Student: The target is a carrier domain-containing protein from Actinomycetes, with this sequence: MTSTTSAIQSGSGAVRDQITERIIGALAQVLKKDAATLAPTTRLFDDLGLDSTTVLELLMRLEEDLEVEFDTEGLEQQHFETVQTLSEYVVDQLAD

The starting minibinder is: SDIFYAILELKRLVKRRIKRGKKDIPASELDDILDKFADMDIDVDLLEKVLRLILRLLDRLAKRYKDFGDFIDKIERRVTRVFRRKIRRLRSQ

Folding the sequences together gives this model.
Amino acid sequence: MTSTTSAIQSGSGAVRDQITERIIGALAQVLKKDAATLAPTTRLFDDLGLDSTTVLELLMRLEEDLEVEFDTEGLEQQHFETVQTLSEYVVDQLAD
Amino acid sequence: SDIFYAILELKRLVKRRIKRGKKDIPASELDDILDKFADMDIDVDLLEKVLRLILRLLDRLAKRYKDFGDFIDKIERRVTRVFRRKIRRLRSQ
Repeated sequence: MTSTTSAIQSGSGAVRDQITERIIGALAQVLKKDAATLAPTTRLFDDLGLDSTTVLELLMRLEEDLEVEFDTEGLEQQHFETVQTLSEYVVDQLAD
Repeated sequence: SDIFYAILELKRLVKRRIKRGKKDIPASELDDILDKFADMDIDVDLLEKVLRLILRLLDRLAKRYKDFGDFIDKIERRVTRVFRRKIRRLRSQ
């Protein structure tokens, strides 16, 4: 492994953890749930029963919080399977 | 879901016009998307939530792209008219 690869992984991991915390916080606010009941493995549709409008509200809150506009052209349903997969999508958007 | 992708399609259309410096949308393109909302089998509560979400989305675009305020206002008026007509029909049933 090159030193460049190691640095990218370390930086991405720290940013991903921050994004995960922000997603959990936004979910807790939107759903009026205790953040402690939410985890990276929480399934957005299957566990929480989110509908499409709630998912979009979540994205809009994240855009405001992070002061960024997501390019939604590549956004697919698999990105919303869990908090973790959504975190990965958001991290990818920030790298662009 | 159909609602999710219809909202994203609207955002993409509006943003694409803005990126090209255009202050209009061909009526057929906007109507095609709005027809998807009008044809959906969803209740009044969800329609109202969707309308509010679309208007918040468009308002944020207007704040970010300040030269396009009048353009976005026209889109907001068109969207609102379509949604209010459907809501009135459902409430009269």

All structures and binding effects discussed here are computed, not measured.

What happens when the binder takes the mutations R12L and K49E?

Tutor: Predicted binding is weaker, and the variant cannot be placed reliably on the target. In the starting design, binder Arg12 hydrogen-bonds to the backbone of target Thr72, while binder Lys49 forms a salt bridge with target Asp51 and hydrogen-bonds to Thr53 and Thr54. Leucine cannot make that side-chain hydrogen bond, and glutamate could repel Asp51, so either may contribute. The starting design remains the current lead.

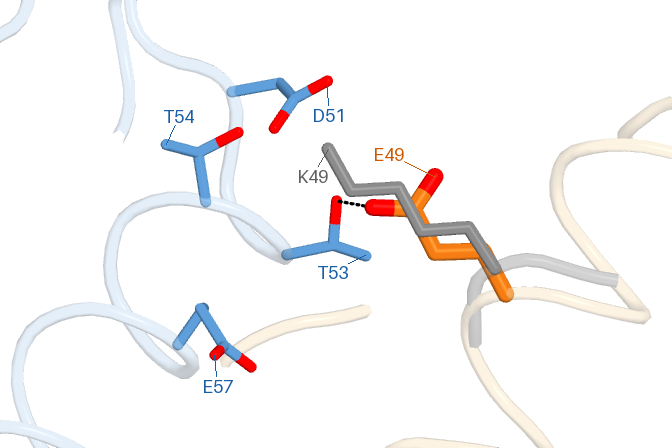
K49E near target Asp51, Thr53, Thr54 and Glu57, with the old side chain gray, the new one orange and target residues blue. These views use one predicted model apiece and draw its polar contacts as dashes; a bond that most other predictions lack is treated as absent in the text.

Student: What about L53I with R60A?

Tutor: The pair is predicted to be tolerated, with no real gain, so it is not kept. Binder residue 53 still rests against target Thr53 but trades Leu56 for Glu57. Ala60 gives up the arginine's contacts with target Met60 and Glu63, while binder Arg56 gains a salt bridge to target Glu64, which may compensate.

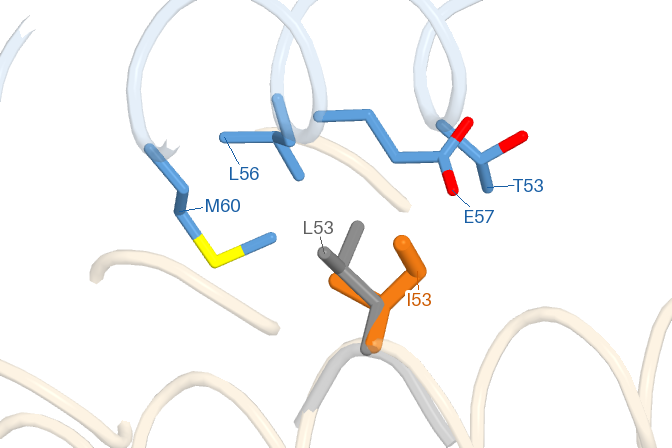
L53I beside target Thr53, Leu56, Glu57 and Met60.

Student: How do K11E and R12A fare?

Tutor: Predicted affinity is about the same, and the current lead stays. Binder Glu11 replaces a salt bridge to target Glu63 with a like-charge approach, but hydrogen-bonds to Thr72. Ala12 still touches target Glu73. Binder Lys15 also finds the backbone of target Phe70, and binder Arg16 pairs with Glu73, perhaps offsetting the losses.

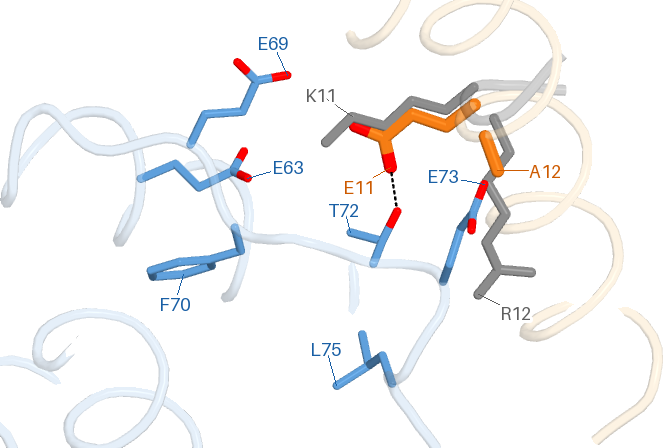
K11E and R12A near target Glu63, Thr72 and Glu73.

Student: And S1H together with L61N?

Tutor: These are predicted to be damaging, leaving the binding mode uncertain. Binder Ser1 hydrogen-bonds to target Ser52 in the current lead, whereas binder Leu61 only grazes target Glu69. Histidine may fit poorly, or asparagine may unsettle the binder's third helix; the contacts cannot say.

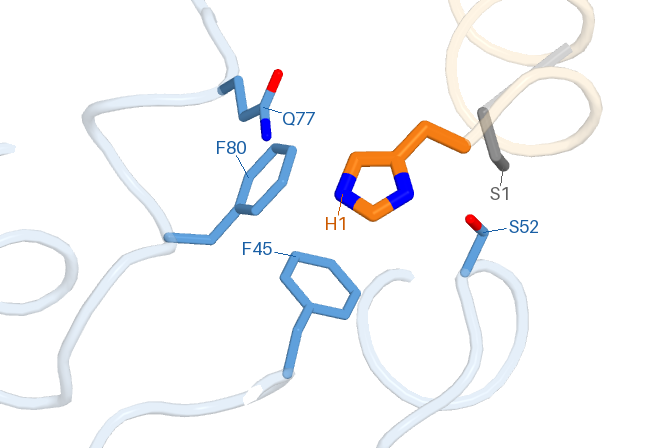
S1H near target Phe45, Ser52, Gln77 and Phe80.

Student: What do L8A and K15R do?

Tutor: They give lower predicted affinity and no dependable model of the complex. Binder Leu8 normally lies against target Leu56 and Thr72, and alanine would leave much of that space empty. Arginine keeps the charge that binder Lys15 offers target Glu69, so I suspect the lost leucine, though it is not tested alone.

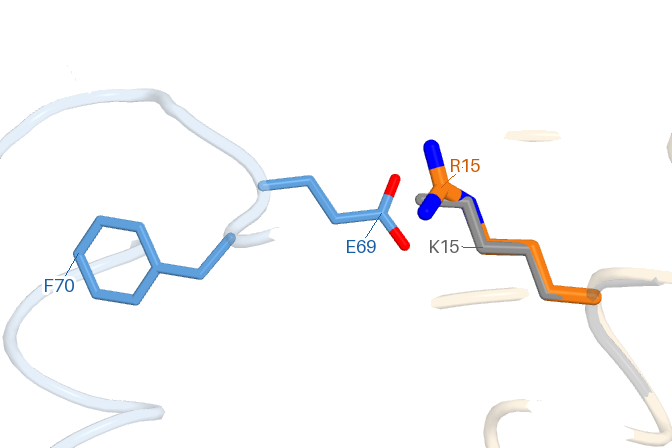
K15R near target Glu69 and Phe70, with the variant overlaid on the earlier design's pose.

Student: Suppose the mutations are Y5W and I7V.

Tutor: Predicted binding is stronger, and this variant becomes the current lead. On the binder's first helix, Tyr5 hydrogen-bonded to the backbone of target Gln77; Trp5 instead spreads across Leu75, Glu76 and Gln77. Val7 keeps the contact with target Leu56. Binder Ile3 now meets target Ser52 as Ser1 lets go, and binder Phe4 reaches target Leu59. The broader ring plausibly helps by burying more surface, but the mutations share the credit.

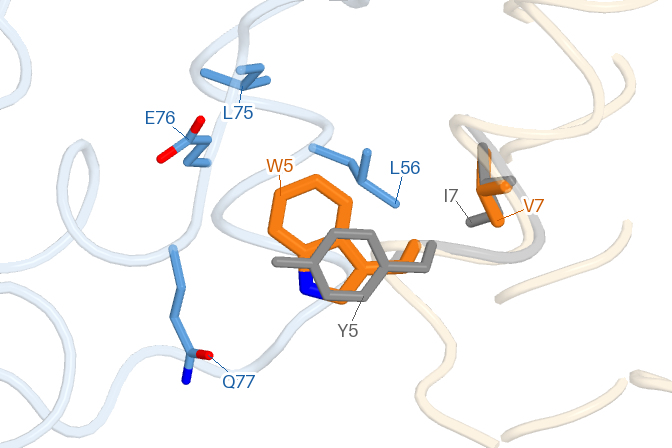
Y5W and I7V against target Leu56, Leu75, Glu76 and Gln77.

Student: Where do F4Y, R12I and Y65V take it?

Tutor: To much weaker predicted binding, with no trustworthy placement. Binder Phe4 sits in a largely hydrophobic patch of target Ser52, Val55, Leu56, Leu59 and Phe80, where an added hydroxyl may be hard to bury. The other mutations remove the side chains that hydrogen-bond to target Thr72 and Glu69.

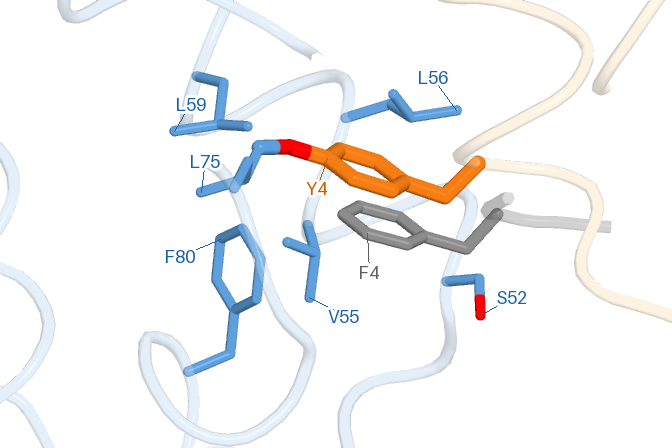
F4Y among target Ser52, Val55, Leu56, Leu59, Leu75 and Phe80.

Student: What comes of V7L, R12Q and R56Y?

Tutor: Predicted affinity is far lower, and the model settles on no convincing arrangement. In the current lead, binder Val7 touches target Leu56, binder Arg12 bonds to target Thr72, and binder Arg56 leans on target Met60. Leucine or tyrosine might crowd the target's helix, and positive charge is lost opposite an acidic surface, but no single cause stands out.

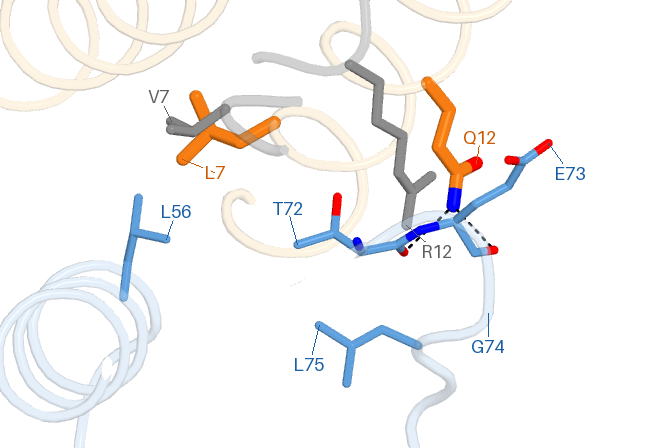
R12Q and V7L near target Leu56, Thr72 and Glu73.

Student: How about W5Y, L53W and R60W?

Tutor: That combination is predicted to be severely damaging, and its position on the target is unresolved. It gives up binder Trp5's broad contact, and puts large rings where binder Leu53 meets target Leu56 and binder Arg60 meets target Met60 and Glu64. Tyr5 was compatible with the starting complex, so crowding by the new tryptophans seems the likelier problem.

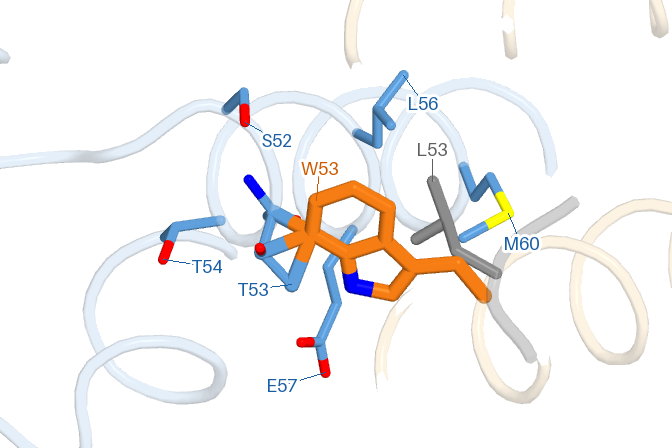
L53W beside target Thr53, Leu56, Glu57 and Met60.

Student: What if F4A is paired with K49E?

Tutor: Predicted binding is weaker. Binder Ala4 still touches target Ser52 and Leu56 but no longer reaches Val55, Leu59 or Phe80. Binder Glu49 keeps the lysine's hydrogen bond and contact with target Thr53. That points toward the underfilled hydrophobic patch, although the charge reversal could also cost something.

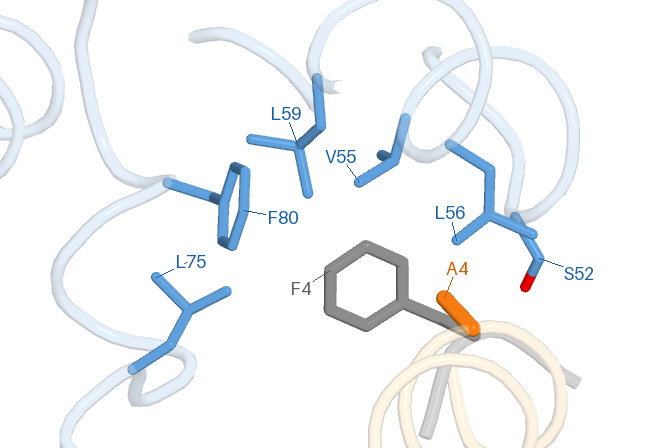
F4A facing target Ser52, Val55, Leu56, Leu59 and Phe80.

Student: And L8F, K11R and K15M?

Tutor: Predicted affinity is much lower, with no credible docked structure. Phenylalanine may be too bulky where binder Leu8 fits against target Leu56 and Thr72. Met15 cannot keep the lysine's salt bridge to target Glu69, whereas Arg11 retains the charge that pairs with target Glu63. Neither variant that replaces Leu8 does well, but both also alter position 15.

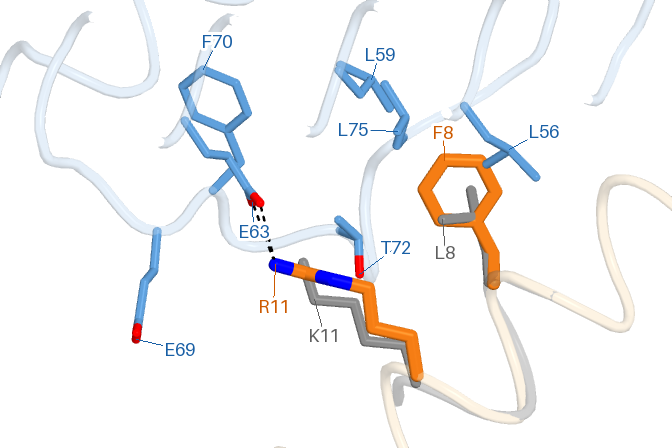
L8F and K11R near target Leu56, Leu59, Glu63 and Thr72.

Student: What is the effect of F4W with L53A?

Tutor: It is predicted to be highly damaging, and the binder's location becomes unclear. Binder Phe4 and Leu53 both contact target Leu56, from different helices. Tryptophan may overfill the first site while alanine leaves a gap at the second.

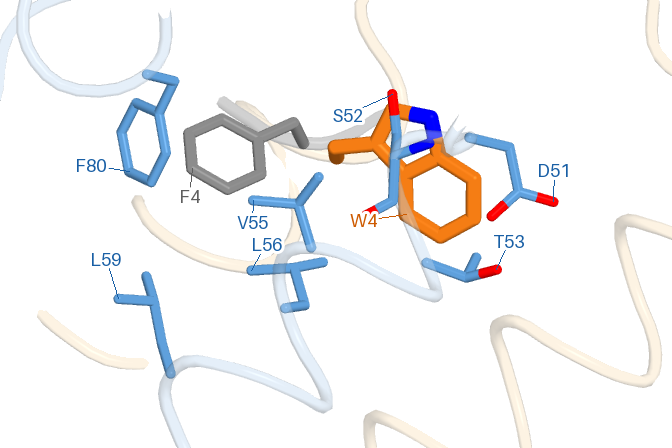
F4W near target Ser52, Val55, Leu56 and Phe80, with the variant overlaid on the earlier design's pose.

Student: How do R12T, L46R and R60W compare?

Tutor: They have lower predicted affinity than the current lead. Binder Thr12 still engages target Thr72 and Glu73, while Arg46 loses the leucine's faint touch on target Thr53. Trp60 finds room against target Glu63, Glu64 and Glu69, but forfeits the Glu64 salt bridge and the Met60 contacts. A neutral ring may suit those acids poorly, and new contacts from binder Lys11, Lys15 and Leu57 do not make up the difference.

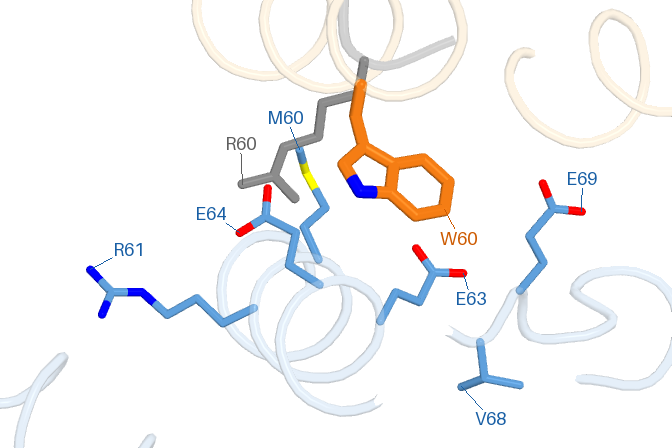
R60W near target Met60, Glu63, Glu64 and Glu69.

Student: What about L46V, V50A and L57V?

Tutor: Predicted binding is weaker. All were marginal contacts on the binder's third helix. Val46 still brushes target Thr53, Ala50 loses it, and Val57 sits more firmly against target Met60. Binder Ser1 also replaces Ile3 at target Ser52. These small shifts explain little; the smaller side chains may support the binder's own core less well.

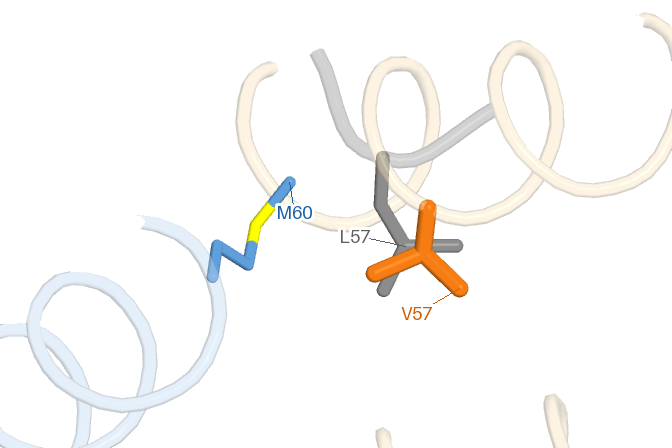
L57V beside target Met60.

Student: And R12S with K15R?

Tutor: This pair is predicted to be advantageous, and both mutations enter the current lead. Binder Ser12 hydrogen-bonds to target Thr72 and touches Glu73, so a long side chain is not needed there. Binder Lys15 paired only with target Glu69, whereas Arg15 forms salt bridges with both Glu69 and Asp71. Its broad guanidinium group probably suits this acidic loop, although its effect is not separated from the serine's.

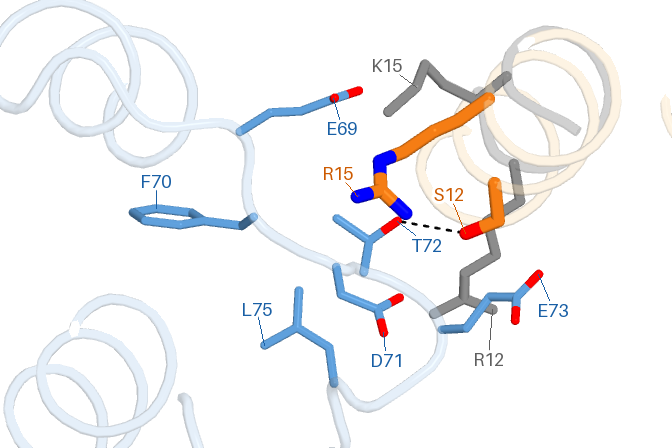
K15R and R12S along target Glu69, Asp71, Thr72 and Glu73.

Student: What happens with F4L, L53I and L61I?

Tutor: Predicted binding is much stronger, making this the current lead. Binder Leu4 keeps target Ser52, Val55, Leu56 and Phe80 but drops Leu59, and binder Trp5 now reaches Phe80 too. Ile53 meets target Thr53, Leu56 and Glu57 just as leucine did, Ile61 still only skims target Glu69, and binder Arg60 leaves target Glu64. Leu4 may let its neighbour settle more snugly, but these modest changes do not fully explain so large a gain.

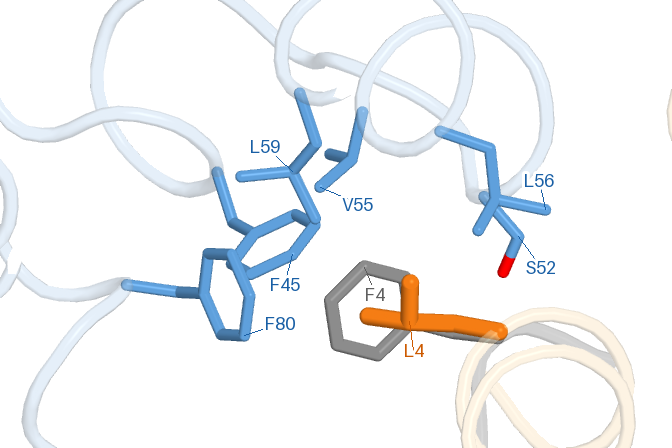
F4L among target Ser52, Val55, Leu56, Leu59 and Phe80.

Student: How does the design respond to I53V and R64E?

Tutor: With far lower predicted affinity. Binder Val53 keeps target Thr53 and Leu56 but falls short of Glu57. Binder Glu64 loses the arginine's contact with target Glu69, which it probably repels. Binder Arg15's salt bridge to target Asp71 and binder Tyr65's packing against Glu69 also disappear, suggesting a wider disturbance along the acidic loop.

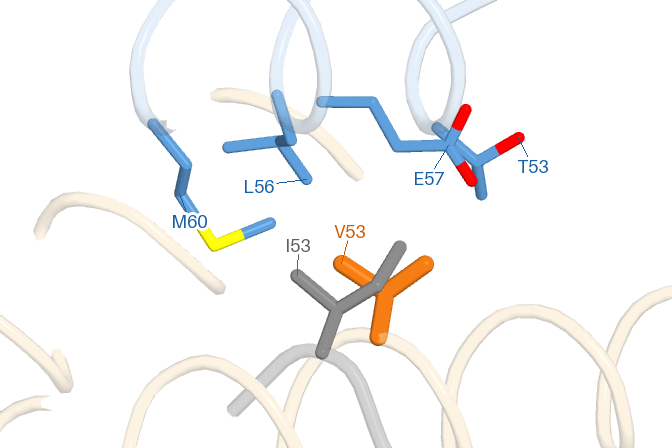
I53V beside target Thr53, Leu56, Glu57 and Met60.

Student: What about K11F, L57Q and R64V?

Tutor: They are predicted to be damaging. Binder Phe11 surrenders the lysine's contacts with target Glu63 and Thr72, and Val64 hardly reaches target Glu69. Binder Gln57 and Arg15 pick up Glu63, but binder Ser12 loses target Thr72 and Glu73. Removing positive charge and loosening the hold on that stretch may outweigh the gains.

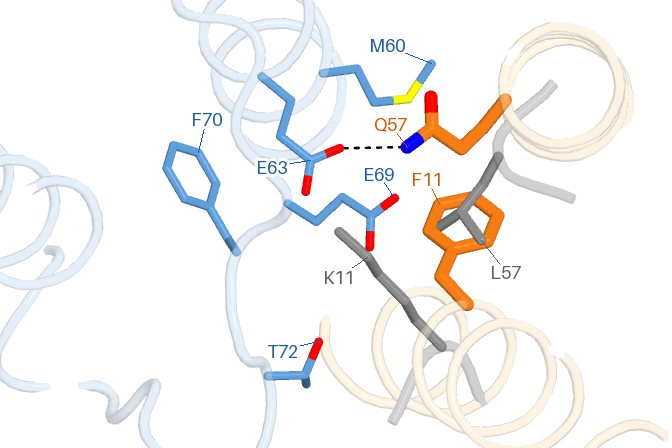
K11F and L57Q near target Met60, Glu63 and Thr72.

Student: And I3N with I53A?

Tutor: Predicted binding is far weaker. Binder Asn3 exchanges nonpolar contact with target Ser52 for a hydrogen bond. Ala53 only brushes target Leu56 and Met60, where isoleucine covered Thr53, Leu56 and Glu57, and binder Lys49 loses its hydrogen bond to Thr53. Every variant that shrinks position 53 fares badly, suggesting that it needs bulk, though each carries another mutation.

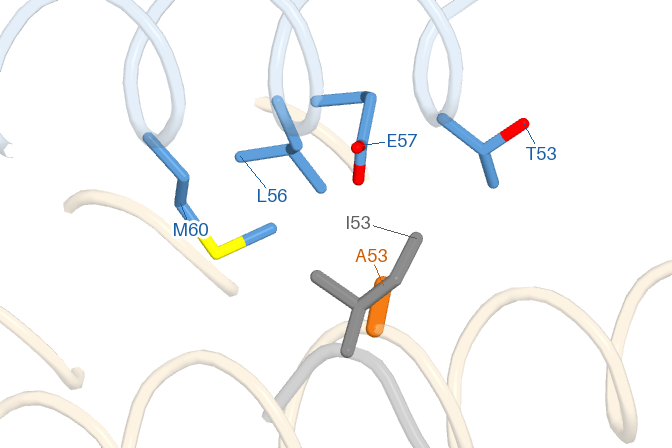
I53A facing target Thr53, Leu56, Glu57 and Met60.

Student: Which design is best overall?

Tutor: The one carrying F4L, Y5W, I7V, R12S, K15R, L53I and L61I. Its predicted affinity is far higher than the starting design's, and its interface is modelled with confidence: SDILWAVLELKSLVRRRIKRGKKDIPASELDDILDKFADMDIDVDLLEKVLRIILRLLDRIAKRYKDFGDFIDKIERRVTRVFRRKIRRLRSQ

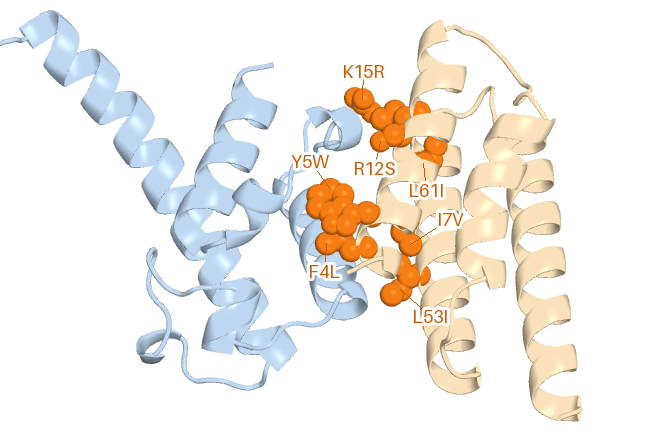
The final complex, with the target pale blue, the binder pale orange and side chains that differ from the start as orange spheres.

Student: So what does this target want from a binder?

Tutor: The predictions favor medium-sized hydrophobic side chains around target Leu56: binder Leu4, Val7, Leu8 and Ile53. Beside them, binder Trp5 covers target Leu75 through Gln77 and Phe80, and binder Ile3 rests on target Ser52.

Around that centre, they favor polar and positive groups. Binder Arg15 spans target Glu69 and Asp71, with binder Arg64 and Tyr65 also at Glu69. Binder Ser12 and Lys49 hydrogen-bond to target Thr72 and Thr53 respectively, binder Arg16 pairs with target Glu73, and binder Arg56 and Arg60 lie against target Met60. Binder Lys11, which pairs with target Glu63, appears more negotiable, as does Arg60.

They disfavor alanine at binder positions 4, 8 and 53, rings larger than phenylalanine at 4, aromatics at 8 and 53, and negative charge at 64. Since mutations always come in groups, each of these preferences is an inference.